Scientist: A tryptophan on a surface loop of the Phaeobacter acyl-homoserine-lactone synthase meets two helices of our 94-residue minibinder.

The target sequence is: MQHSIVSWETIHEHGQLWWLHMAMRKRLFVDEMHWDVPHTSDAEADQYDTPRTKYVISHVNGMPLAASRLNPTEGKFGIWSYMINDACKGMLDGIPSGLLDTPPQAANVWEATRFTVAPEVHPKERNSILADNAKALTCAARKLGATKLIALMSPAYVRWLSSIGLPTTKAGPTVTDGQGKRICVMEMSV

The starting binder is: SIIKEIKEEFKDDETPDAKEVKKFLKLVKKVFIKIYEDIKKAGKFDFEELKFKLETLLLILNLAKHAVLKEKKKSLDFSGTTEEEYEKIIKEIL

Modelled complex:
Amino acid sequence: MQHSIVSWETIHEHGQLWWLHMAMRKRLFVDEMHWDVPHTSDAEADQYDTPRTKYVISHVNGMPLAASRLNPTEGKFGIWSYMINDACKGMLDGIPSGLLDTPPQAANVWEATRFTVAPEVHPKERNSILADNAKALTCAARKLGATKLIALMSPAYVRWLSSIGLPTTKAGPTVTDGQGKRICVMEMSV
Amino acid sequence: SIIKEIKEEFKDDETPDAKEVKKFLKLVKKVFIKIYEDIKKAGKFDFEELKFKLETLLLILNLAKHAVLKEKKKSLDFSGTTEEEYEKIIKEIL
Repeated sequence: MQHSIVSWETIHEHGQLWWLHMAMRKRLFVDEMHWDVPHTSDAEADQYDTPRTKYVISHVNGMPLAASRLNPTEGKFGIWSYMINDACKGMLDGIPSGLLDTPPQAANVWEATRFTVAPEVHPKERNSILADNAKALTCAARKLGATKLIALMSPAYVRWLSSIGLPTTKAGPTVTDGQGKRICVMEMSV
Repeated sequence: SIIKEIKEEFKDDETPDAKEVKKFLKLVKKVFIKIYEDIKKAGKFDFEELKFKLETLLLILNLAKHAVLKEKKKSLDFSGTTEEEYEKIIKEIL
């Protein structure tokens, strides 16, 4: 399995990879998980798919099996900064504002979102493929100059990331989202 | 066009936010031009691949319009759209 770092500048250098990963997001988050997020017939995208975004895509022969998305904690695209910060400002429906006391704005801190596995991956293989992508994500973050990652995720993911050798801690309280799911901000040194 | 509307909003703005939007528009236009060139080369894309890429690109442009102009986000569905109608949509965007 190979891992590619893709950005808007380099979409055309990776064949169909970026396009197919956007379709993978739709199949997982919209079709399987029923998230109320912007989508087409075949792709999912949101306001955090911006020119600053980096995508870490795990693939075999140009077919994505897993992906994650990195955004800097500095700067804005239009009115949007990054998911955790905008939620703390009350700007995101369905995500409570009490995630962190002081969301970071620093060149060495990046936000990870859209931790994705293809729903066609056999359930027994999903954790192994996600673990490989998570490790590739920390590598990519280091290349971007990050020393820390933050993410909004289930507390179960925090424990799981630690169990696969990526020491991860909660950076804020566990809260309940608009669908009744427990979420927290995690942080990881990279 | 969506690209022209966003570009006009920021044409004289030199803030970091405006520079980021202008950079995005250049990148999206580059990707869109490549899709258009592939349409002109008969047999490069099948109809479903063209539909998929165009829908995805237009969703991203609508999200960008929302981010910078605070306009309502729209879901997009091209079911029933002919190749001729797709070319017309592309010309309106460019």

Colleague: That is target W8, which lies with W18, W19 and F77 against the binder's second and third helices. All structures and outcomes here are predictions, with no experiment behind them. Mutations are always in the binder, and the partners a residue touches are the target's.

Scientist: Binder A67, in the third helix, rests on F77 and shares a backbone hydrogen bond with I79. What does A67W do?

Colleague: It is predicted to be very harmful. The binder has no reliable placement, probably because tryptophan cannot fit where the backbones approach so closely.

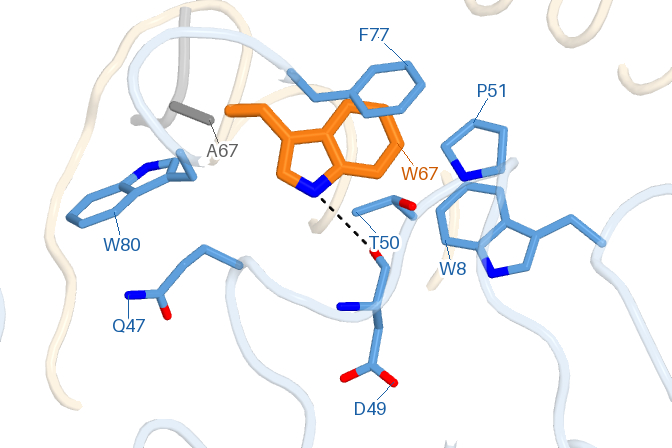
A67W is shown with the old side chain gray, the new one orange, and target residues including W8, F77 and W80 blue. Throughout, dashed lines are the polar contacts of just the one model drawn; a bond that most other predictions lack is treated as absent in the text.

Scientist: F24, in the second helix, sits against W8, P51 and F77. How about F24Y?

Colleague: That comes out far behind in the prediction. Tyrosine keeps those neighbors, so its hydroxyl may be poorly accommodated in this greasy pocket.

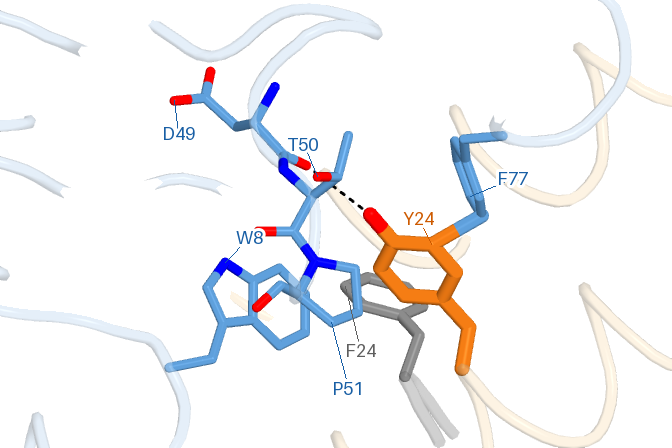
F24Y is shown with target W8, P51 and F77.

Scientist: Back at the alanine beside F77 and I79, what about A67F?

Colleague: It badly underperforms in silico. As with tryptophan, no dependable pose emerges, suggesting there is no room for a ring.

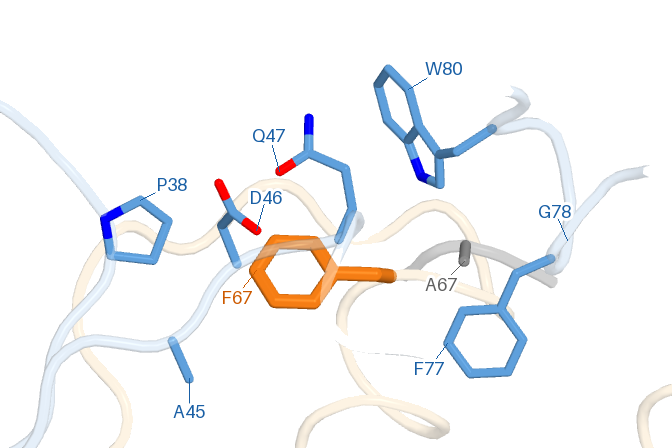
A67F is shown near target Q47, F77 and W80.

Scientist: K53, in the third helix, hydrogen-bonds to Q16 and lies along W19. What happens with K53E?

Colleague: Predicted affinity is much lower. Glutamate makes no lasting target contact, so losing lysine's reach to this patch is the likely cost.

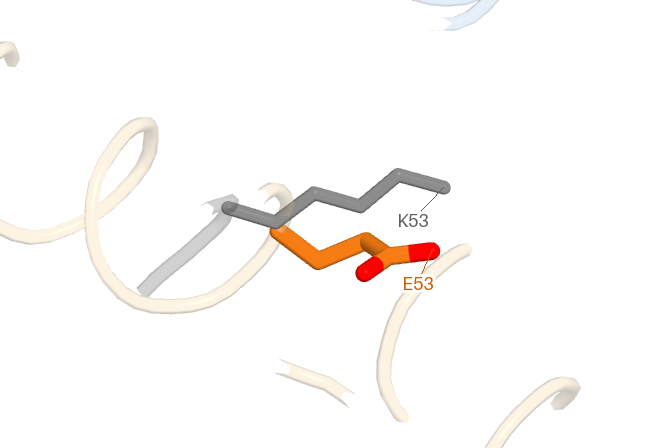
K53E is shown with the old binder laid onto the new pose.

Scientist: I35, in the second helix, also touches W19. And I35A?

Colleague: It is predicted to be helpful, and this variant becomes the working design. Alanine still meets W19, while binder V31 gains target I11 and binder F24 gains T50. The smaller side chain may let the helix settle more comfortably.

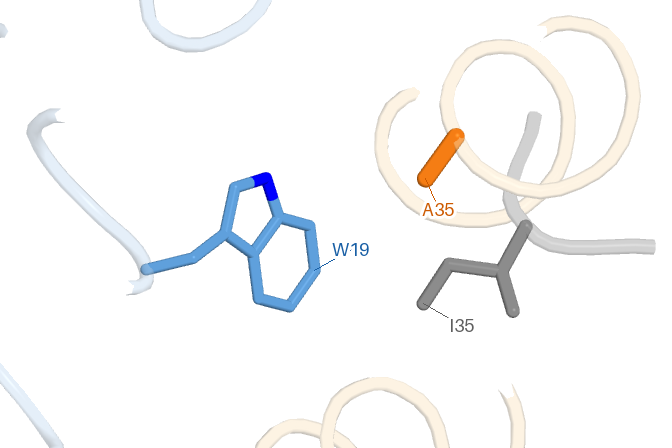
I35A is shown beside target W19, with the old binder laid onto the new pose.

Scientist: L59, in the third helix, covers loop residues P38, H39, T40 and A45. Does L59M matter?

Colleague: It is predicted to be harmless, without a gain, so leucine stays. Methionine covers the same residues plus E44, apparently doing the same nonpolar job.

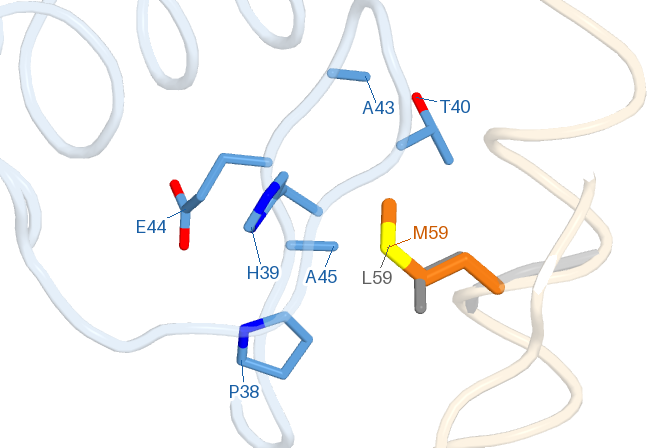
L59M is shown against target P38, H39, T40 and A45.

Scientist: One turn away, E55 touches T40 and sits near the like-charged D42. What about E55D?

Colleague: Predicted affinity is about the same, and glutamate remains. Aspartate keeps T40 and is no longer close to D42, so that repulsion seems minor.

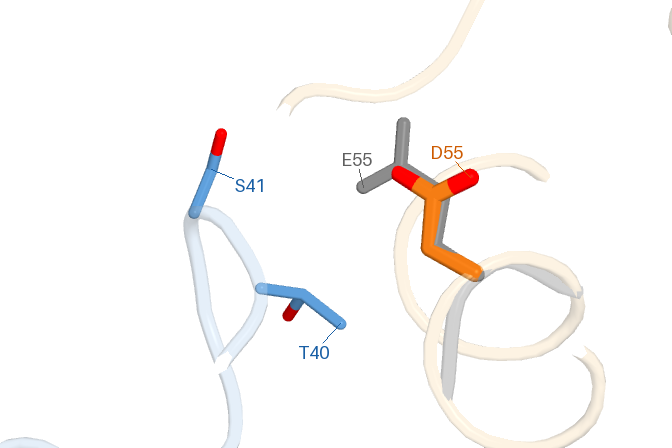
E55D is shown beside target T40 and S41.

Scientist: I60, on the same helix, nestles among W8, W18 and A45. How does I60L fare?

Colleague: It comes out level in the prediction and is not kept. Leucine retains those partners and adds D49, suggesting either shape fills this space.

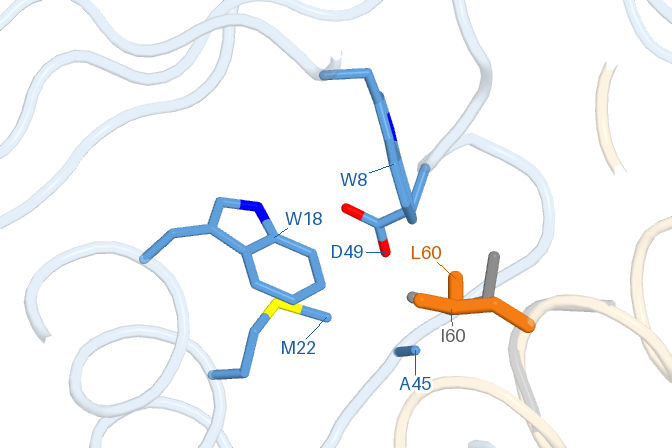
I60L is shown among target W8, W18, A45 and D49.

Scientist: What if the lysine contacting Q16 and W19 becomes valine, K53V?

Colleague: That is computed to be unfavorable. Valine touches W19 but cannot hydrogen-bond to Q16. Binder E49 picks up Q16, which apparently does not make up for the shorter side chain.

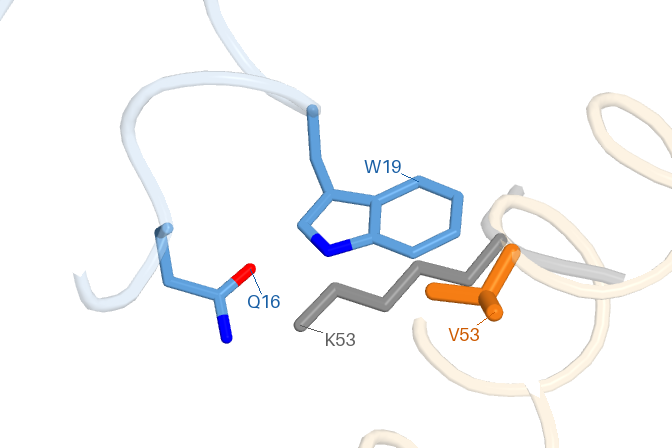
K53V is shown with target Q16 and W19.

Scientist: F24 now touches W8, T50, P51 and F77, while K73, in a binder loop, grazes P38 and Q47. What does F24V/K73R do?

Colleague: The pair falls far behind in the prediction. Valine reaches only F77, and arginine just brushes P38. Emptying the aromatic pocket is the likelier cause, though the mutations are not separated.

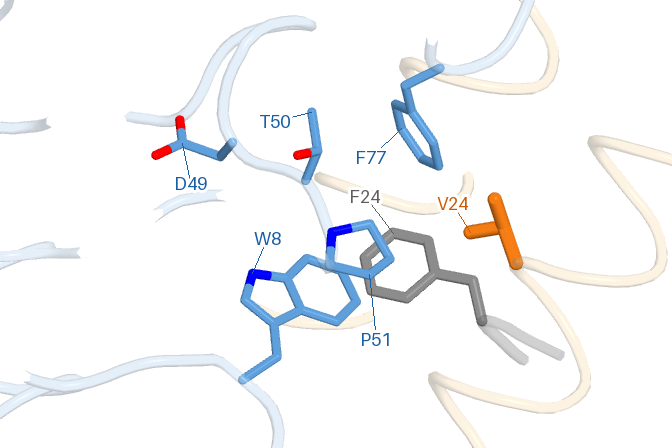
F24V is shown with target W8, T50, P51 and F77.

Scientist: L63, in the third helix, lies against P38, A45 and D46. And L63N?

Colleague: It outperforms the working design in silico and is carried forward. Asparagine keeps D46 and hydrogen-bonds to the backbone of A45. An amide probably suits this acidic loop because it can satisfy a backbone group that leucine only covers.

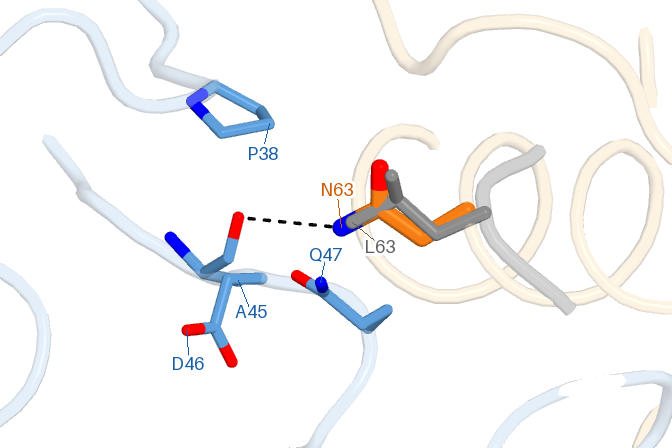
L63N is shown beside target P38, A45 and D46.

Scientist: On that helix, E49 and K53 both hydrogen-bond to Q16, and K53 also touches W19. What about E49Y/K53F?

Colleague: Together they are computed to be neutral, and neither is adopted. Tyrosine lies on Q16 and W19, and phenylalanine on I11, W18 and W19. Aromatic packing may repay the lost hydrogen bonds in a way that valine at 53 cannot.

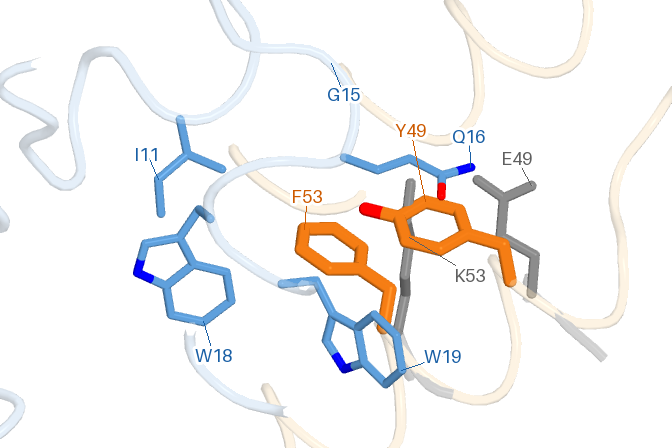
E49Y/K53F is shown with target I11, Q16, W18 and W19.

Scientist: Also in the third helix, F52 contacts W19, A23 and D42, while V68 skims F77 and G78. How does F52Y/V68D do?

Colleague: Predicted affinity is essentially unchanged, so the working design stands. Tyrosine adds hydrogen bonds to the backbone of W19 and A23, while aspartate hardly reaches G78 and I79. The bonds may only repay the cost of shedding water, or the mutations may offset each other.

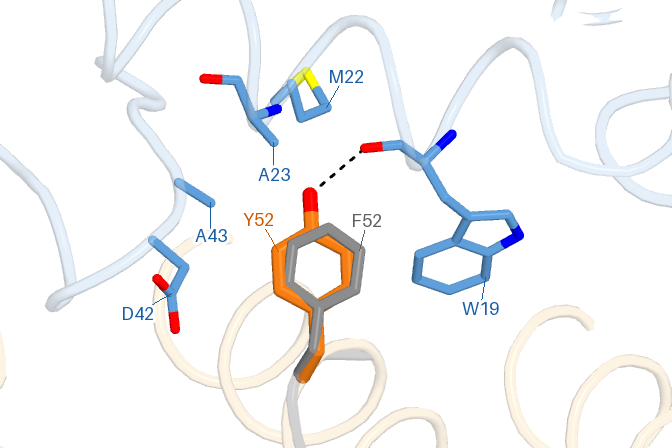
F52Y is shown among target W19, A23, D42 and A43.

Scientist: And V68Y alone, at that light contact with F77 and G78?

Colleague: It underperforms in silico. Tyrosine presses against both and hydrogen-bonds to the G78 backbone, but binder E20 and V21 lose F77. The ring may disturb how the second helix meets that residue.

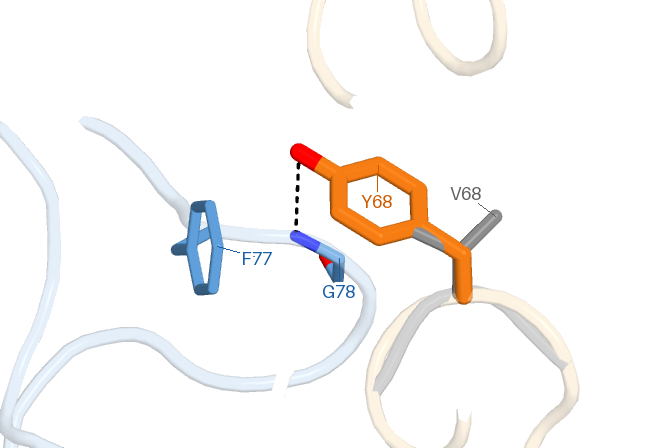
V68Y is shown beside target F77 and G78.

Scientist: K34, in the second helix, hydrogen-bonds to H12, and L59 spans P38, H39, T40, E44 and A45. What comes of K34H/L59K?

Colleague: This variant is predicted to be harmful. Histidine touches H12 without the hydrogen bond, and lysine keeps only P38 and T40. Either the missing bond or the poorer loop coverage could be responsible.

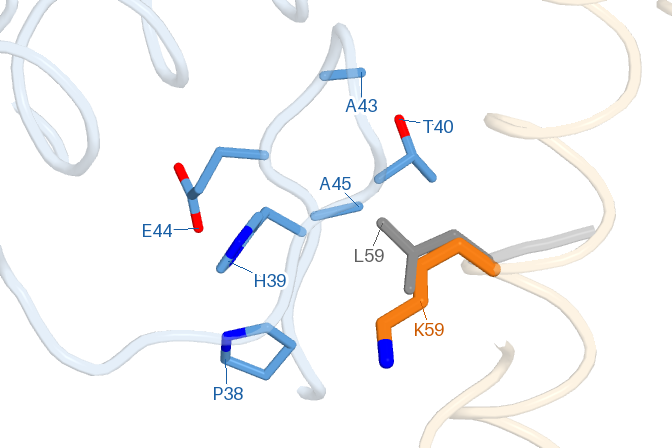
L59K is shown against target P38, H39, T40 and A45.

Scientist: E20, in the second helix, touches F77. K73 now rests on P38 and Q47, hydrogen-bonding to the latter. What about E20Y/K73L?

Colleague: It is computed to be strongly unfavorable. Tyrosine meets P51, R52 and F77, leucine has no stable partner, and the binder shifts, its V21 losing F77 and its V28 losing W8. That shift plausibly explains the result, but either mutation could drive it.

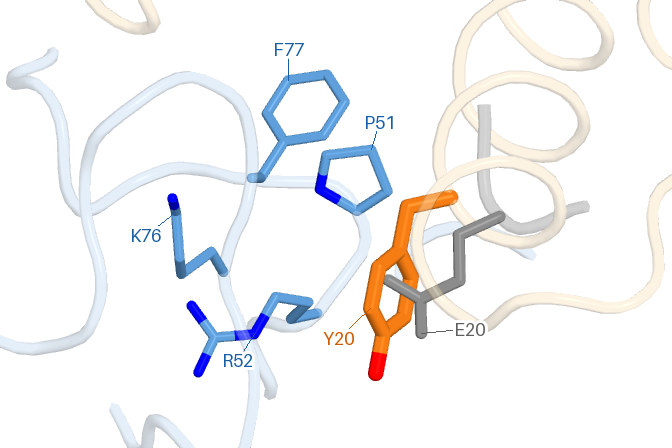
E20Y is shown near target P51, R52 and F77, with the old binder laid onto the new pose.

Scientist: V21, in the second helix, leans on F77. What does V21M/K73P do, again replacing the lysine on P38 and Q47?

Colleague: It comes out ahead in the prediction, and both mutations join the working design. Methionine keeps F77, proline keeps P38 and Q47 without the hydrogen bond, and binder K72 gains a salt bridge to target D93. Proline may steady the loop, or methionine may fit better, but neither can be credited alone.

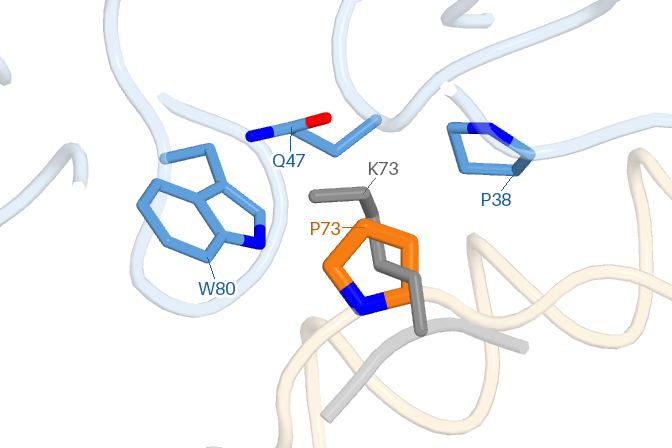
K73P is shown with target P38, Q47 and W80.

Scientist: E20 now forms a salt bridge with R52 as well as touching F77. And E20I?

Colleague: It performs about equally in silico, so glutamate stays. Isoleucine keeps F77 without the salt bridge, which suggests that charge pair is dispensable.

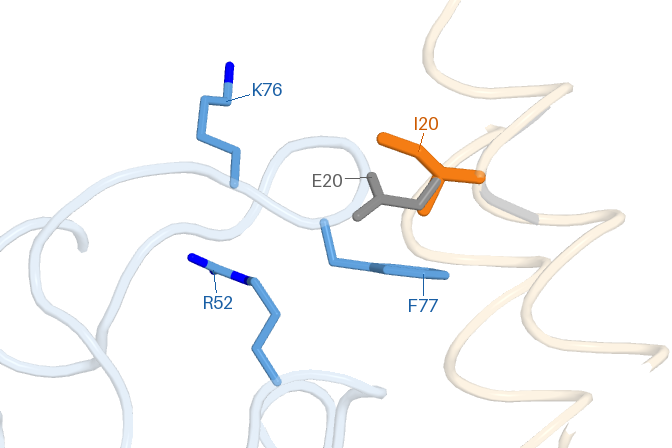
E20I is shown beside target R52, K76 and F77.

Scientist: Which design is best overall?

Colleague: The one carrying V21M/I35A/L63N/K73P, which comes out far ahead of the start in the prediction and has a confidently modelled interface.

Its sequence is: SIIKEIKEEFKDDETPDAKEMKKFLKLVKKVFIKAYEDIKKAGKFDFEELKFKLETLLLILNNAKHAVLKEKPKSLDFSGTTEEEYEKIIKEIL

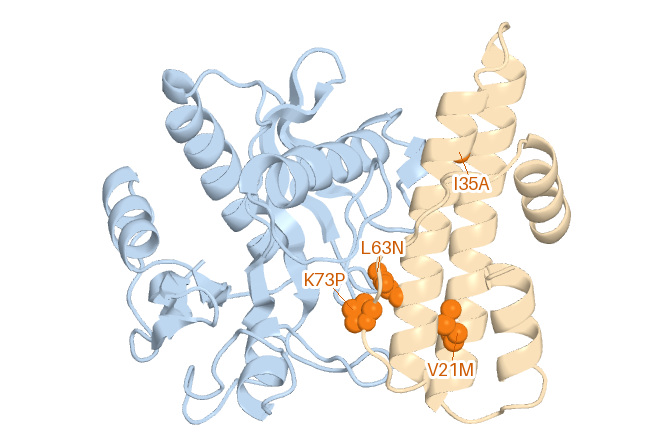
The whole final complex is shown with the target pale blue, the binder pale orange, and side chains that differ from the start as orange spheres.

Scientist: So what does this target want from a binder?

Colleague: The predictions favor a closely fitted nonpolar center: phenylalanine at binder position 24 against target W8, P51 and F77, isoleucine or leucine at 60 against W8 and W18, and leucine or methionine at 59 over the P38 loop. They favor alanine at 35 beside W19, and at 67, where the backbone pairs with I79.

Around that center, they favor asparagine at 63 for the A45 backbone, an aromatic ring at 52, and a side chain at 53 long enough to engage the W19 patch, either lysine or phenylalanine accompanied by tyrosine at 49. Methionine at 21 and proline at 73 are favored as a pair.

They argue against rings at 67, tyrosine at 24 or 68, and glutamate or valine at 53. Valine at 24 and lysine at 59 are suspect too, as is E20Y/K73L, though that evidence comes only from paired mutations.